# Side-chain changes in a minibinder against a Cellulomonas DUF6318 protein

The target was a DUF6318 domain-containing protein from Cellulomonas. Its binding site combined a surface of β-strands, bearing both nonpolar and charged side chains, with neighbouring helix and loop segments.

Target sequence: MLAASLTACTGEPAGGPTPTRTASARPTAEPTPTPTTTPEPERPAAMDDPGVDGAVAAATYFLSLYPYVYNTGDLTAWKALSHPECVFCASVVTNVEEMHALGQRQEGTELTVVPGESAEIEVGVWFSVRLDVAQGEWTVVGLQGEPVRSGPAQNYAFTLAVVRDSERWVIRAAEATPSA

Starting binder, 76 residues: MTKKEKKKMQKLMDLFQMKANKFNFVNISIEHTKDIIKNGSGKAKKKAREHLKGFLALKKQFKIDFPEELAEILAL

Computed backbone of the complex, before any changes:
């Protein structure tokens, strides 16, 4: 799932694409099919709750950004929620930047998130959030929409350390294990 | 590279990243539980000591199961 995006997969752009100038040579050219884009998830009001329900909402919202950042390359909201020392968080940034620098994007990747057991580990400050995540099938496509790589649907059990700092939610760390 | 080789390499990289994420999670959990033990209330300290035992066991097992991956993670 999230690890699948770790690969900058230098599946080597054999011969490389035609220079980008060619791809944009006809700014007023005939209409081309519009690629499907993932809409940006909205920040839920539930995140305003300072307790465990707010932490669960923050973690859920954070994971809802995953298909969006892989599809669009827009990491603004993802980075705003990411702690600088969160290895999982940084790995997604690296993967998305490398993918989009190649003109690739990921399609599919629908996430269904079901909260599991969560706890307030340090009162008002540190929360352990458990999420059961079902990830749909996904495909990485290139500049012309050609398939580059794909993967199957997969379930994951996520555990996230979510902290509240200055009335903001921050993902301090996350890990996932494949599940049935 | 063939499609089969690309898919295999992707799986290996994904597995490594999952291990790095888990190691990071375990380490920050150990640090946090130690902080609670030092600075927290009596009830919070008792709970943190129980959690710390679990996290230390997970870290020890990780070092046993994945020594090569751990060496790679620590080099980062």
């Amino acid at each position: 799932m999230l690890a699948a995006s770790l690969t900058a997969c230098t599946g080597e752009p054999a011969g490389g694409p035609t220079p980008t100038r060619t791809a944009s040579a006809r700014p007023t050219a005939e209409p081309t099919p519009t690629p499907t884009t993932t809409p940006e998830p909205e920040r839920p009001a539930a995140m305003d709750d300072p307790g465990v329900d707010g932490a669960v909402a923050a973690a859920t919202y954070f994971l809802s950004l995953y298909p969006y950042v892989y599809n669009t390359g827009d990491l603004t909201a993802w980075k705003a929620l990411s702690h600088p020392e969160c290895v999982f968080c940084a790995s997604v940034v690296t993967n998305v930047e490398e993918m989009h620098a190649l003109g690739q994007r990921q399609e599919g990747t629908e996430l269904t998130v079901v909260p599991g057991e969560s706890a307030e580990i340090e009162v008002g400050v540190w929360f352990s959030v458990r999420l059961d995540v079902a990830q749909g099938e996904w495909t990485v496509v290139g500049l012309q929409g050609e398939p580059v790589r794909s993967g199957p649907a997969q379930n994951y059990a996520f555990t996230l350390a979510v902290v509240r700092d200055s009335e903001r939610w921050v993902i301090r760390a996350a890990e996932a294990t494949p599940s049935a | 590279m063939t499609k089969k080789e690309k898919k295999k390499m992707q799986k290996l990289m994904d597995l490594f990243q999952m291990k790095a994420n888990k190691f990071n999670f375990v380490n920050i959990s150990i640090e946090h539980t130690k902080d609670i033990i030092k600075n927290g209330s009596g009830k919070a300290k008792k709970k943190a000591r129980e959690h710390l035992k679990g996290f230390l066991a997970l870290k020890k097992q990780f070092k046993i199961d994945f020594p090569e991956e751990l060496a790679e993670i620590l080099a980062l």

All structures and binding outcomes described here came from computation, and none was measured.

In the starting complex, the binder's first helix supplied most of the interface. Its Asn21 and Asn24 hydrogen-bonded to the target backbone around Val87, while its Lys22, Phe25, Ile28 and His32 lay along the strands. Each mutant was built from and compared with the working design, the best sequence up to that point.

## 1. Methionine at position 22

According to the prediction, the mutant with methionine in place of Lys22 bound far worse than the starting design. Lys22 had formed a salt bridge with target Glu175, and the mutant could not be placed reliably on the target. Methionine has a similar reach but no charge, which suggested that the ion pair mattered.

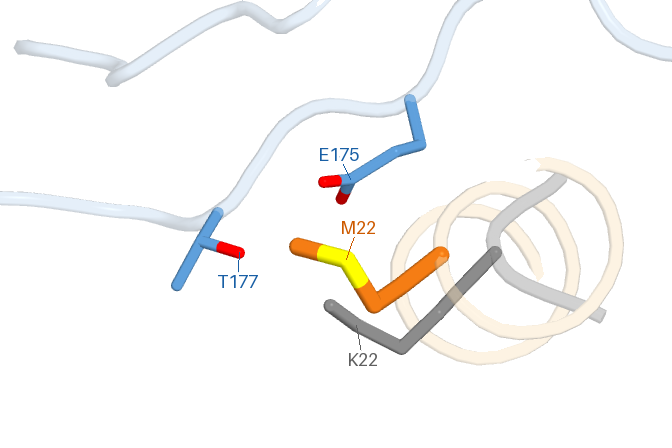
Methionine (orange) in place of Lys22 (gray), overlaid on the earlier pose, with target Glu175 and Thr177 (blue). Dashes in these pictures mark polar contacts in a single prediction; the text goes by what most predictions agree on, which may be fewer bonds.

## 2. Tyrosine at position 17

With tyrosine in place of Gln17, the modelled complex was far less stable. Glutamine had rested against target Ser91, whereas tyrosine only grazed target Met1 and Leu2. The binder shifted, and its Asn21 and Asn24 lost their packing against target Glu175 and Val87, respectively, which may have accounted for the decline.

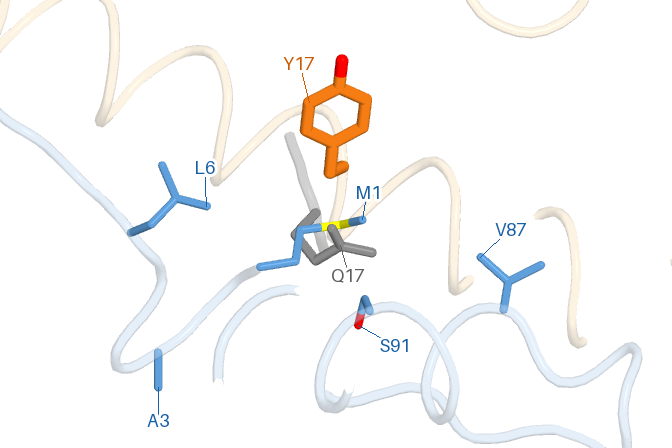
Tyrosine in place of Gln17, with target Met1, Val87 and Ser91.

## 3. Tyrosine at position 62

Carrying tyrosine in place of Phe62, the binder was predicted to be far stronger. The phenylalanine, on the second helix, had made no steady contact, but tyrosine, which adds only a hydroxyl, hydrogen-bonded to target Glu175. The pose also shifted: binder Phe55 met target Ile121, while binder Met18 and Ile28 left target Pro178 and Ala173. The new bond plausibly drove the gain, perhaps aided by the repacking. This mutant became the working design.

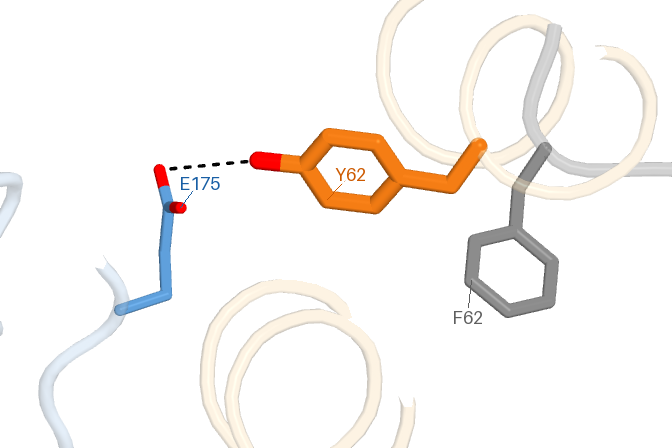
Tyrosine in place of Phe62, with target Glu175 and the old binder overlaid on the new pose.

## 4. Serine at position 33

Serine in place of Thr33 left predicted binding about the same. Threonine had only brushed target Ile121, and the smaller serine made no lasting contact. Binder Phe55 also lost its packing on Ile121, at no evident cost. Threonine was retained.

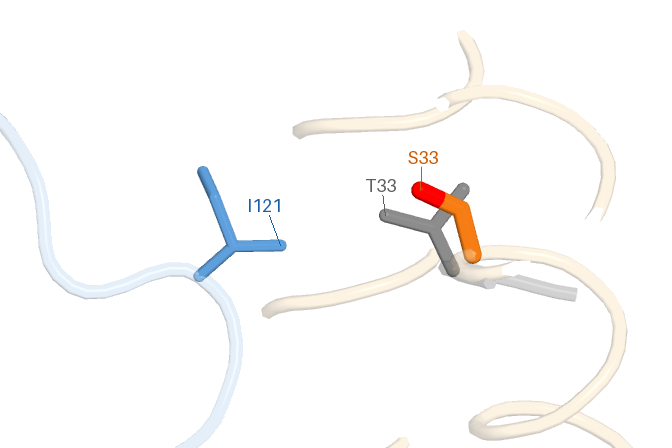
Serine in place of Thr33, with target Ile121.

## 5. Histidine at position 33

With histidine in place of Thr33, the computed stability of the complex fell sharply. No dependable binding arrangement emerged. Because serine had given up the marginal contact with target Ile121 harmlessly, the bulk of the ring was the likelier problem.

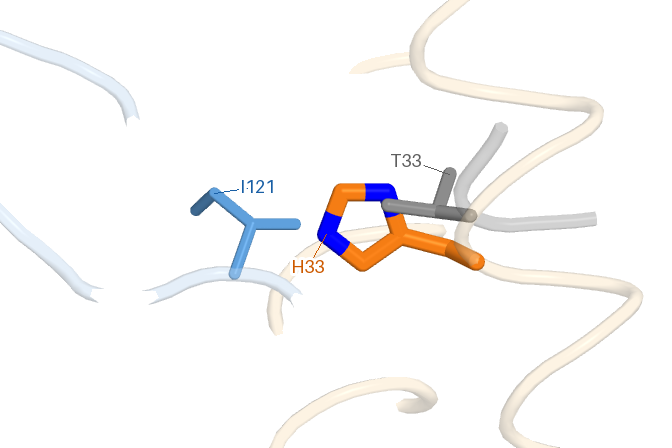
Histidine in place of Thr33, with target Ile121.

## 6. Proline at position 24

A binder carrying proline in place of Asn24 was expected to be far weaker. Proline still touched target Val87 but lacked asparagine's hydrogen bonds to the Glu85 and Val87 backbone. In the shifted pose, binder Lys22 gained a bond to the backbone of target Ala176, but binder Asn21 and His32 lost packing contacts. Both the missing amide and proline's tendency to distort helices may have contributed.

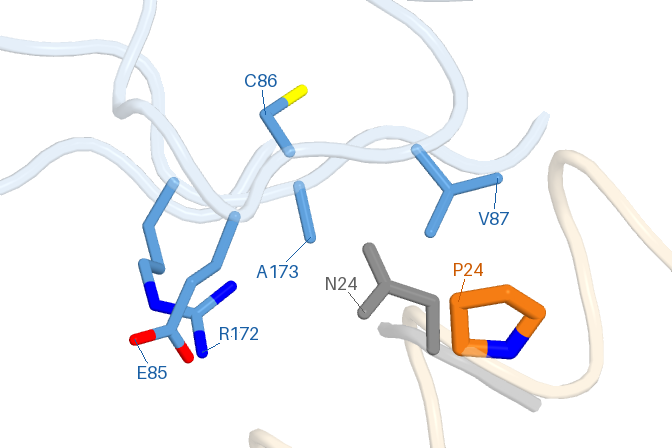
Proline in place of Asn24, with target Glu85, Cys86 and Val87.

## 7. Asparagine at position 33

In the prediction, the mutant with asparagine in place of Thr33 bound far worse than the working design. Its position on the target was uncertain, which threonine's faint contact with target Ile121 did not explain. Together with serine and histidine, this suggested that only small side chains fitted here.

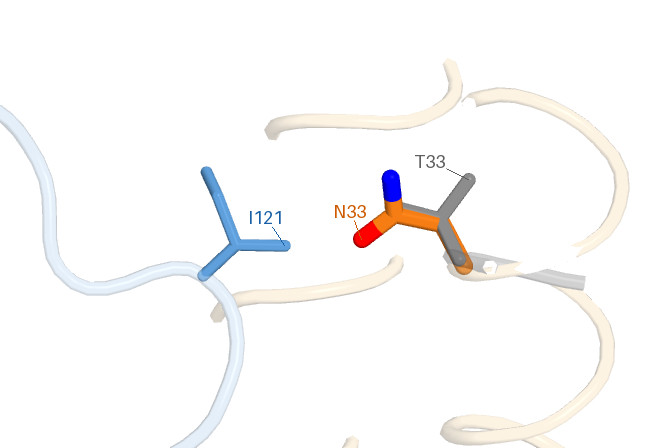
Asparagine in place of Thr33, overlaid on the earlier pose, with target Ile121.

## 8. Tyrosine at position 17, alongside Tyr62

With tyrosine in place of Gln17, now in the design containing Tyr62, the modelled complex was about equally stable. The contact with target Ser91 went unreplaced, and binder His32 stopped packing against target Glu122. The same change had been very costly in the starting design, so Tyr62 may have made the interface more tolerant. Glutamine was kept.

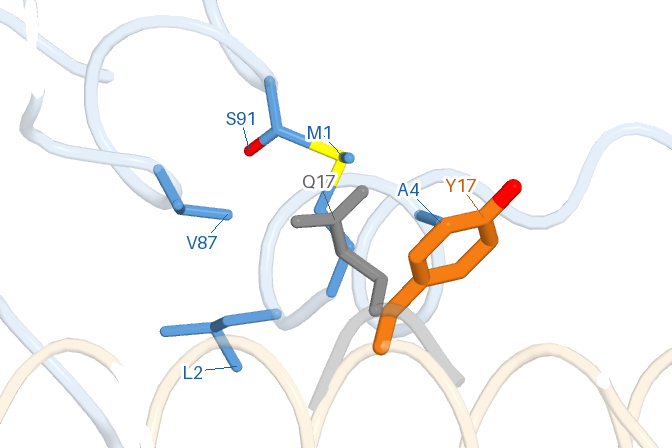
Tyrosine in place of Gln17, with target Ala4, Val87 and Ser91.

## 9. Leucine at position 55

Carrying leucine in place of Phe55, the binder was computed to be much weaker. Phenylalanine had lain against target Ile121, and the mutant had no well-defined pose. Mutant 4 had lost that contact without penalty, so the aromatic ring may also have supported the binder's own fold.

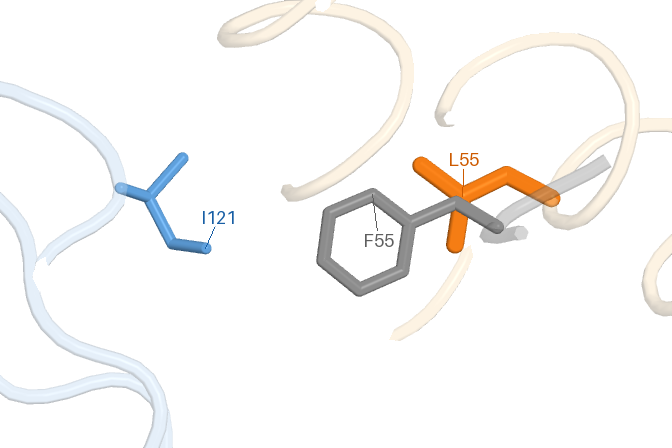
Leucine in place of Phe55, with target Ile121.

## 10. Methionine at position 28

Methionine in place of Ile28 made predicted binding far worse. Isoleucine had nestled against target Trp126 and Arg172, whereas the mutant could not be docked with confidence. Both residues are nonpolar, so isoleucine's compact, branched shape probably mattered.

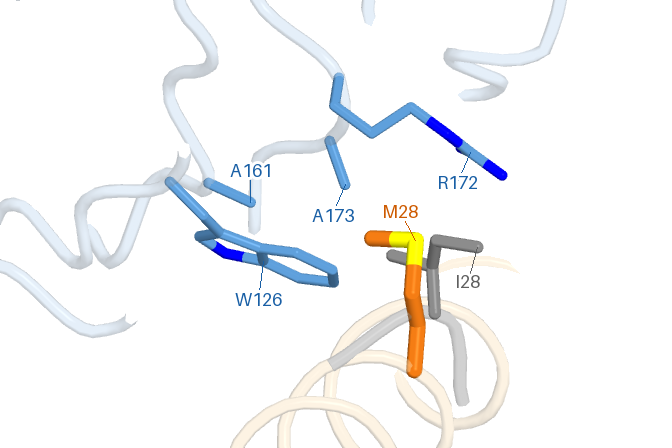
Methionine in place of Ile28, with target Trp126, Ala161, Arg172 and Ala173.

## 11. Lysine at position 32

With lysine in place of His32, the modelled complex was more stable. Histidine had packed against target Glu122 and Trp126 and hydrogen-bonded to the glutamate. Lysine preserved the packing and formed a salt bridge with Glu122, so its full positive charge probably suited the carboxylate better. The change joined Tyr62 in the working design.

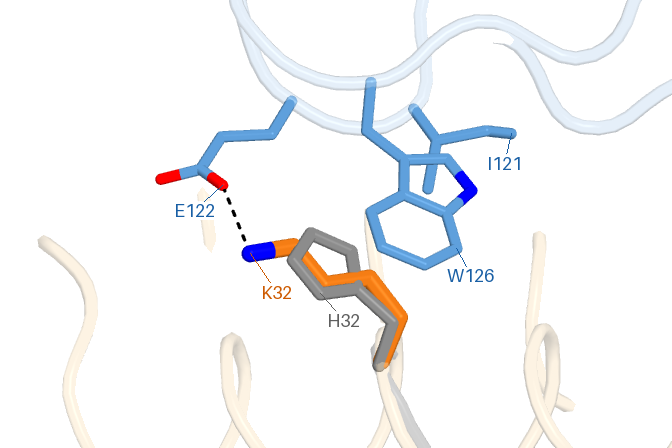
Lysine in place of His32, with target Ile121, Glu122 and Trp126.

## 12. Leucine at position 21

A binder carrying leucine in place of Asn21 was predicted to be weaker. Leucine kept the packing on target Phe88 and Glu175 and added Val87, but could not hydrogen-bond to the Phe88 backbone. Binder Asn24 also lost its bonds to the target backbone. The added nonpolar contact apparently did not compensate.

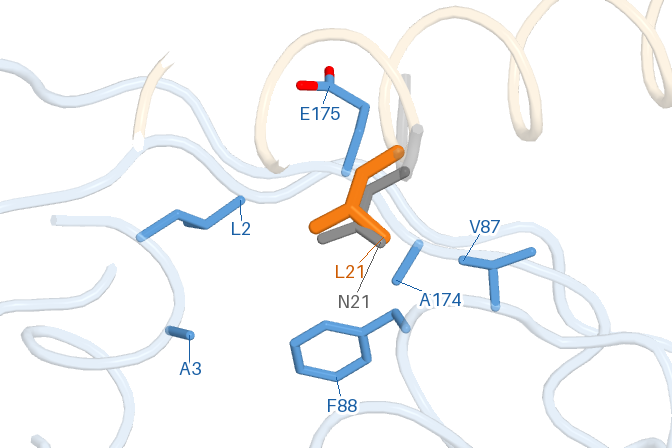
Leucine in place of Asn21, with target Val87, Phe88 and Glu175.

## 13. Glutamate at position 32

According to the prediction, the mutant with glutamate in place of Lys32 bound far worse. No trustworthy pose was found. Exchanging the salt-bridge partner of target Glu122 for another negative charge probably turned attraction into repulsion.

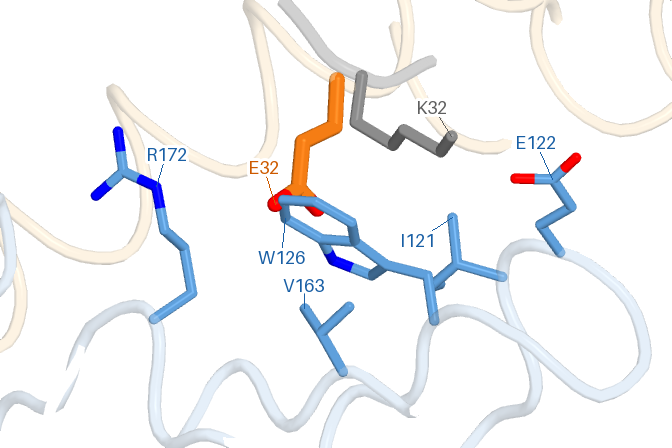
Glutamate in place of Lys32, overlaid on the earlier pose, with target Ile121, Glu122 and Trp126.

## 14. Glutamate at position 28

With glutamate in place of Ile28, the computed complex was much less stable. Its geometry was unresolved, even though target Arg172 offered a possible charge partner. As with methionine, an unbranched, flexible chain seemed unable to reproduce isoleucine's fit against target Trp126 and Arg172, and burying a charge may have added to the cost.

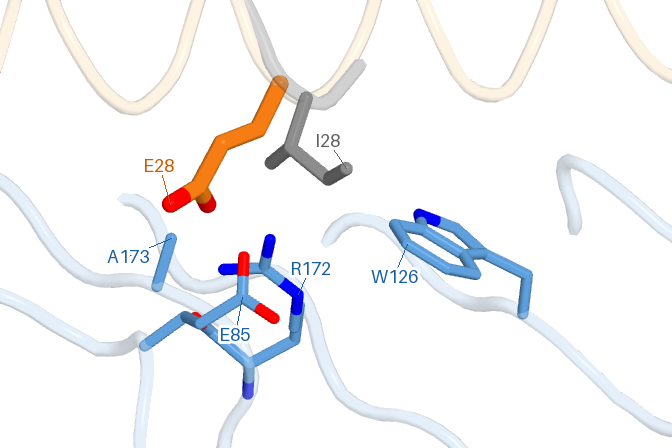
Glutamate in place of Ile28, overlaid on the earlier pose, with target Glu85, Trp126 and Arg172.

## 15. Arginine at position 55

Carrying arginine in place of Phe55, the binder was expected to be far weaker. The change removed the ring beside nonpolar target Ile121 and left no reliable bound arrangement. Since leucine had also fared badly, loss of the ring was a simpler explanation than the charge alone.

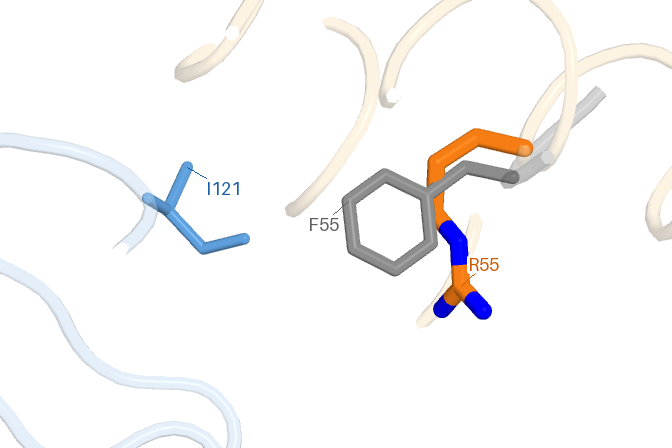
Arginine in place of Phe55, overlaid on the earlier pose, with target Ile121.

## 16. Serine at position 25

Serine in place of Phe25 greatly weakened predicted binding. Phenylalanine had covered target Thr159, Leu160, Ala161, Ala173 and Glu175, and without it the binder found no clear seat. A small polar side chain presumably left this broad patch of the strands unfilled.

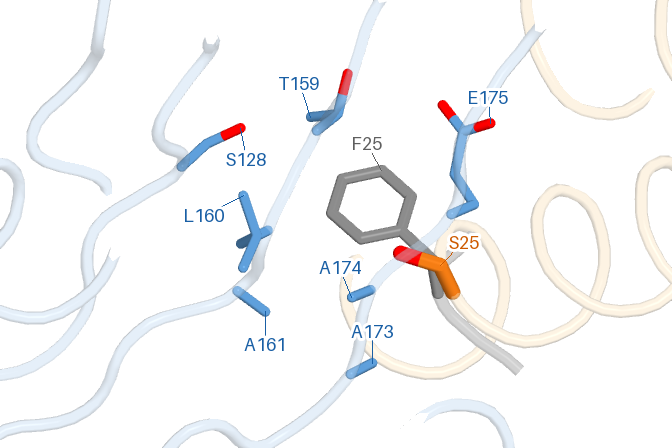
Serine in place of Phe25, overlaid on the earlier pose, with target Thr159, Leu160, Ala161, Ala173 and Glu175.

## 17. Histidine at position 36

With histidine in place of Ile36, the modelled complex was less stable. Isoleucine had touched target Ile121 and Glu122, but histidine reached only the latter. Binder Lys32 also lost its packing and salt bridge with Glu122, so part of the cost may have been indirect.

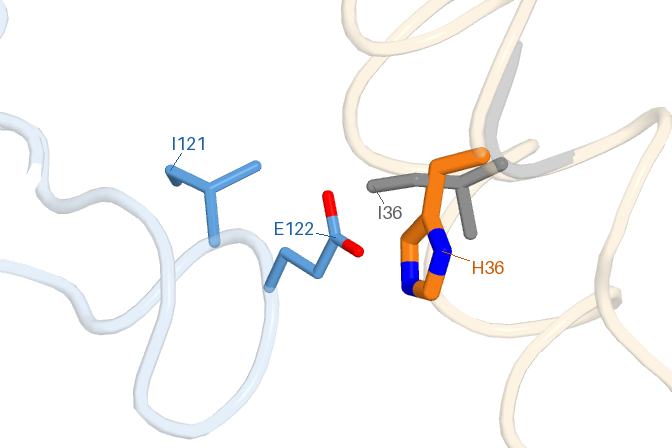
Histidine in place of Ile36, with target Ile121 and Glu122.

## 18. Glycine at position 51

A binder carrying glycine in place of His51 was predicted to be weaker. Histidine had leaned on target Ile121, whereas glycine, lacking a side chain, made no steady contact. The lost packing, or glycine's poor helix-forming tendency, could have explained the result.

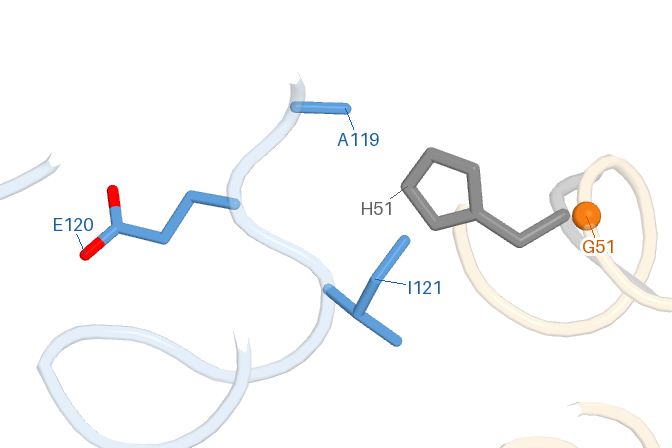
Glycine in place of His51, with target Ala119, Glu120 and Ile121.

## Final design and the target's preferences

The best design overall was mutant 11, with tyrosine in place of Phe62 and lysine in place of His32. It was predicted to bind far better than the starting design, and its interface was modelled with confidence.

Final sequence: MTKKEKKKMQKLMDLFQMKANKFNFVNISIEKTKDIIKNGSGKAKKKAREHLKGFLALKKQYKIDFPEELAEILAL

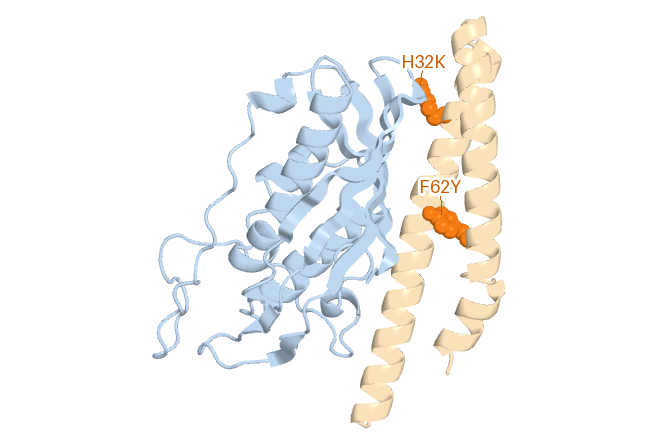
The final complex, with the target pale blue, the binder pale orange and the changed side chains, Lys32 and Tyr62, as orange spheres.

The predictions favored nonpolar side chains shaped to the target's strands: a large aromatic at binder position 25, over the patch around target Ala161, and isoleucine at 28, against target Trp126 and Arg172. Around target Ile121, they favored keeping binder Ile36, His51 and Phe55.

They also favored specific polar partners. Binder Lys22 and Tyr62 engaged target Glu175, binder Lys32 paired with target Glu122, and the amides of binder Asn21 and Asn24 bonded to the target backbone at Glu85, Val87 and Phe88.

The changes to avoid, on these predictions, were removing the charge at 22 or reversing it at 32, giving up either amide, reshaping the nonpolar anchors, enlarging residue 33, and putting proline or glycine at helical contact positions. Tyrosine at 17 was neutral at best.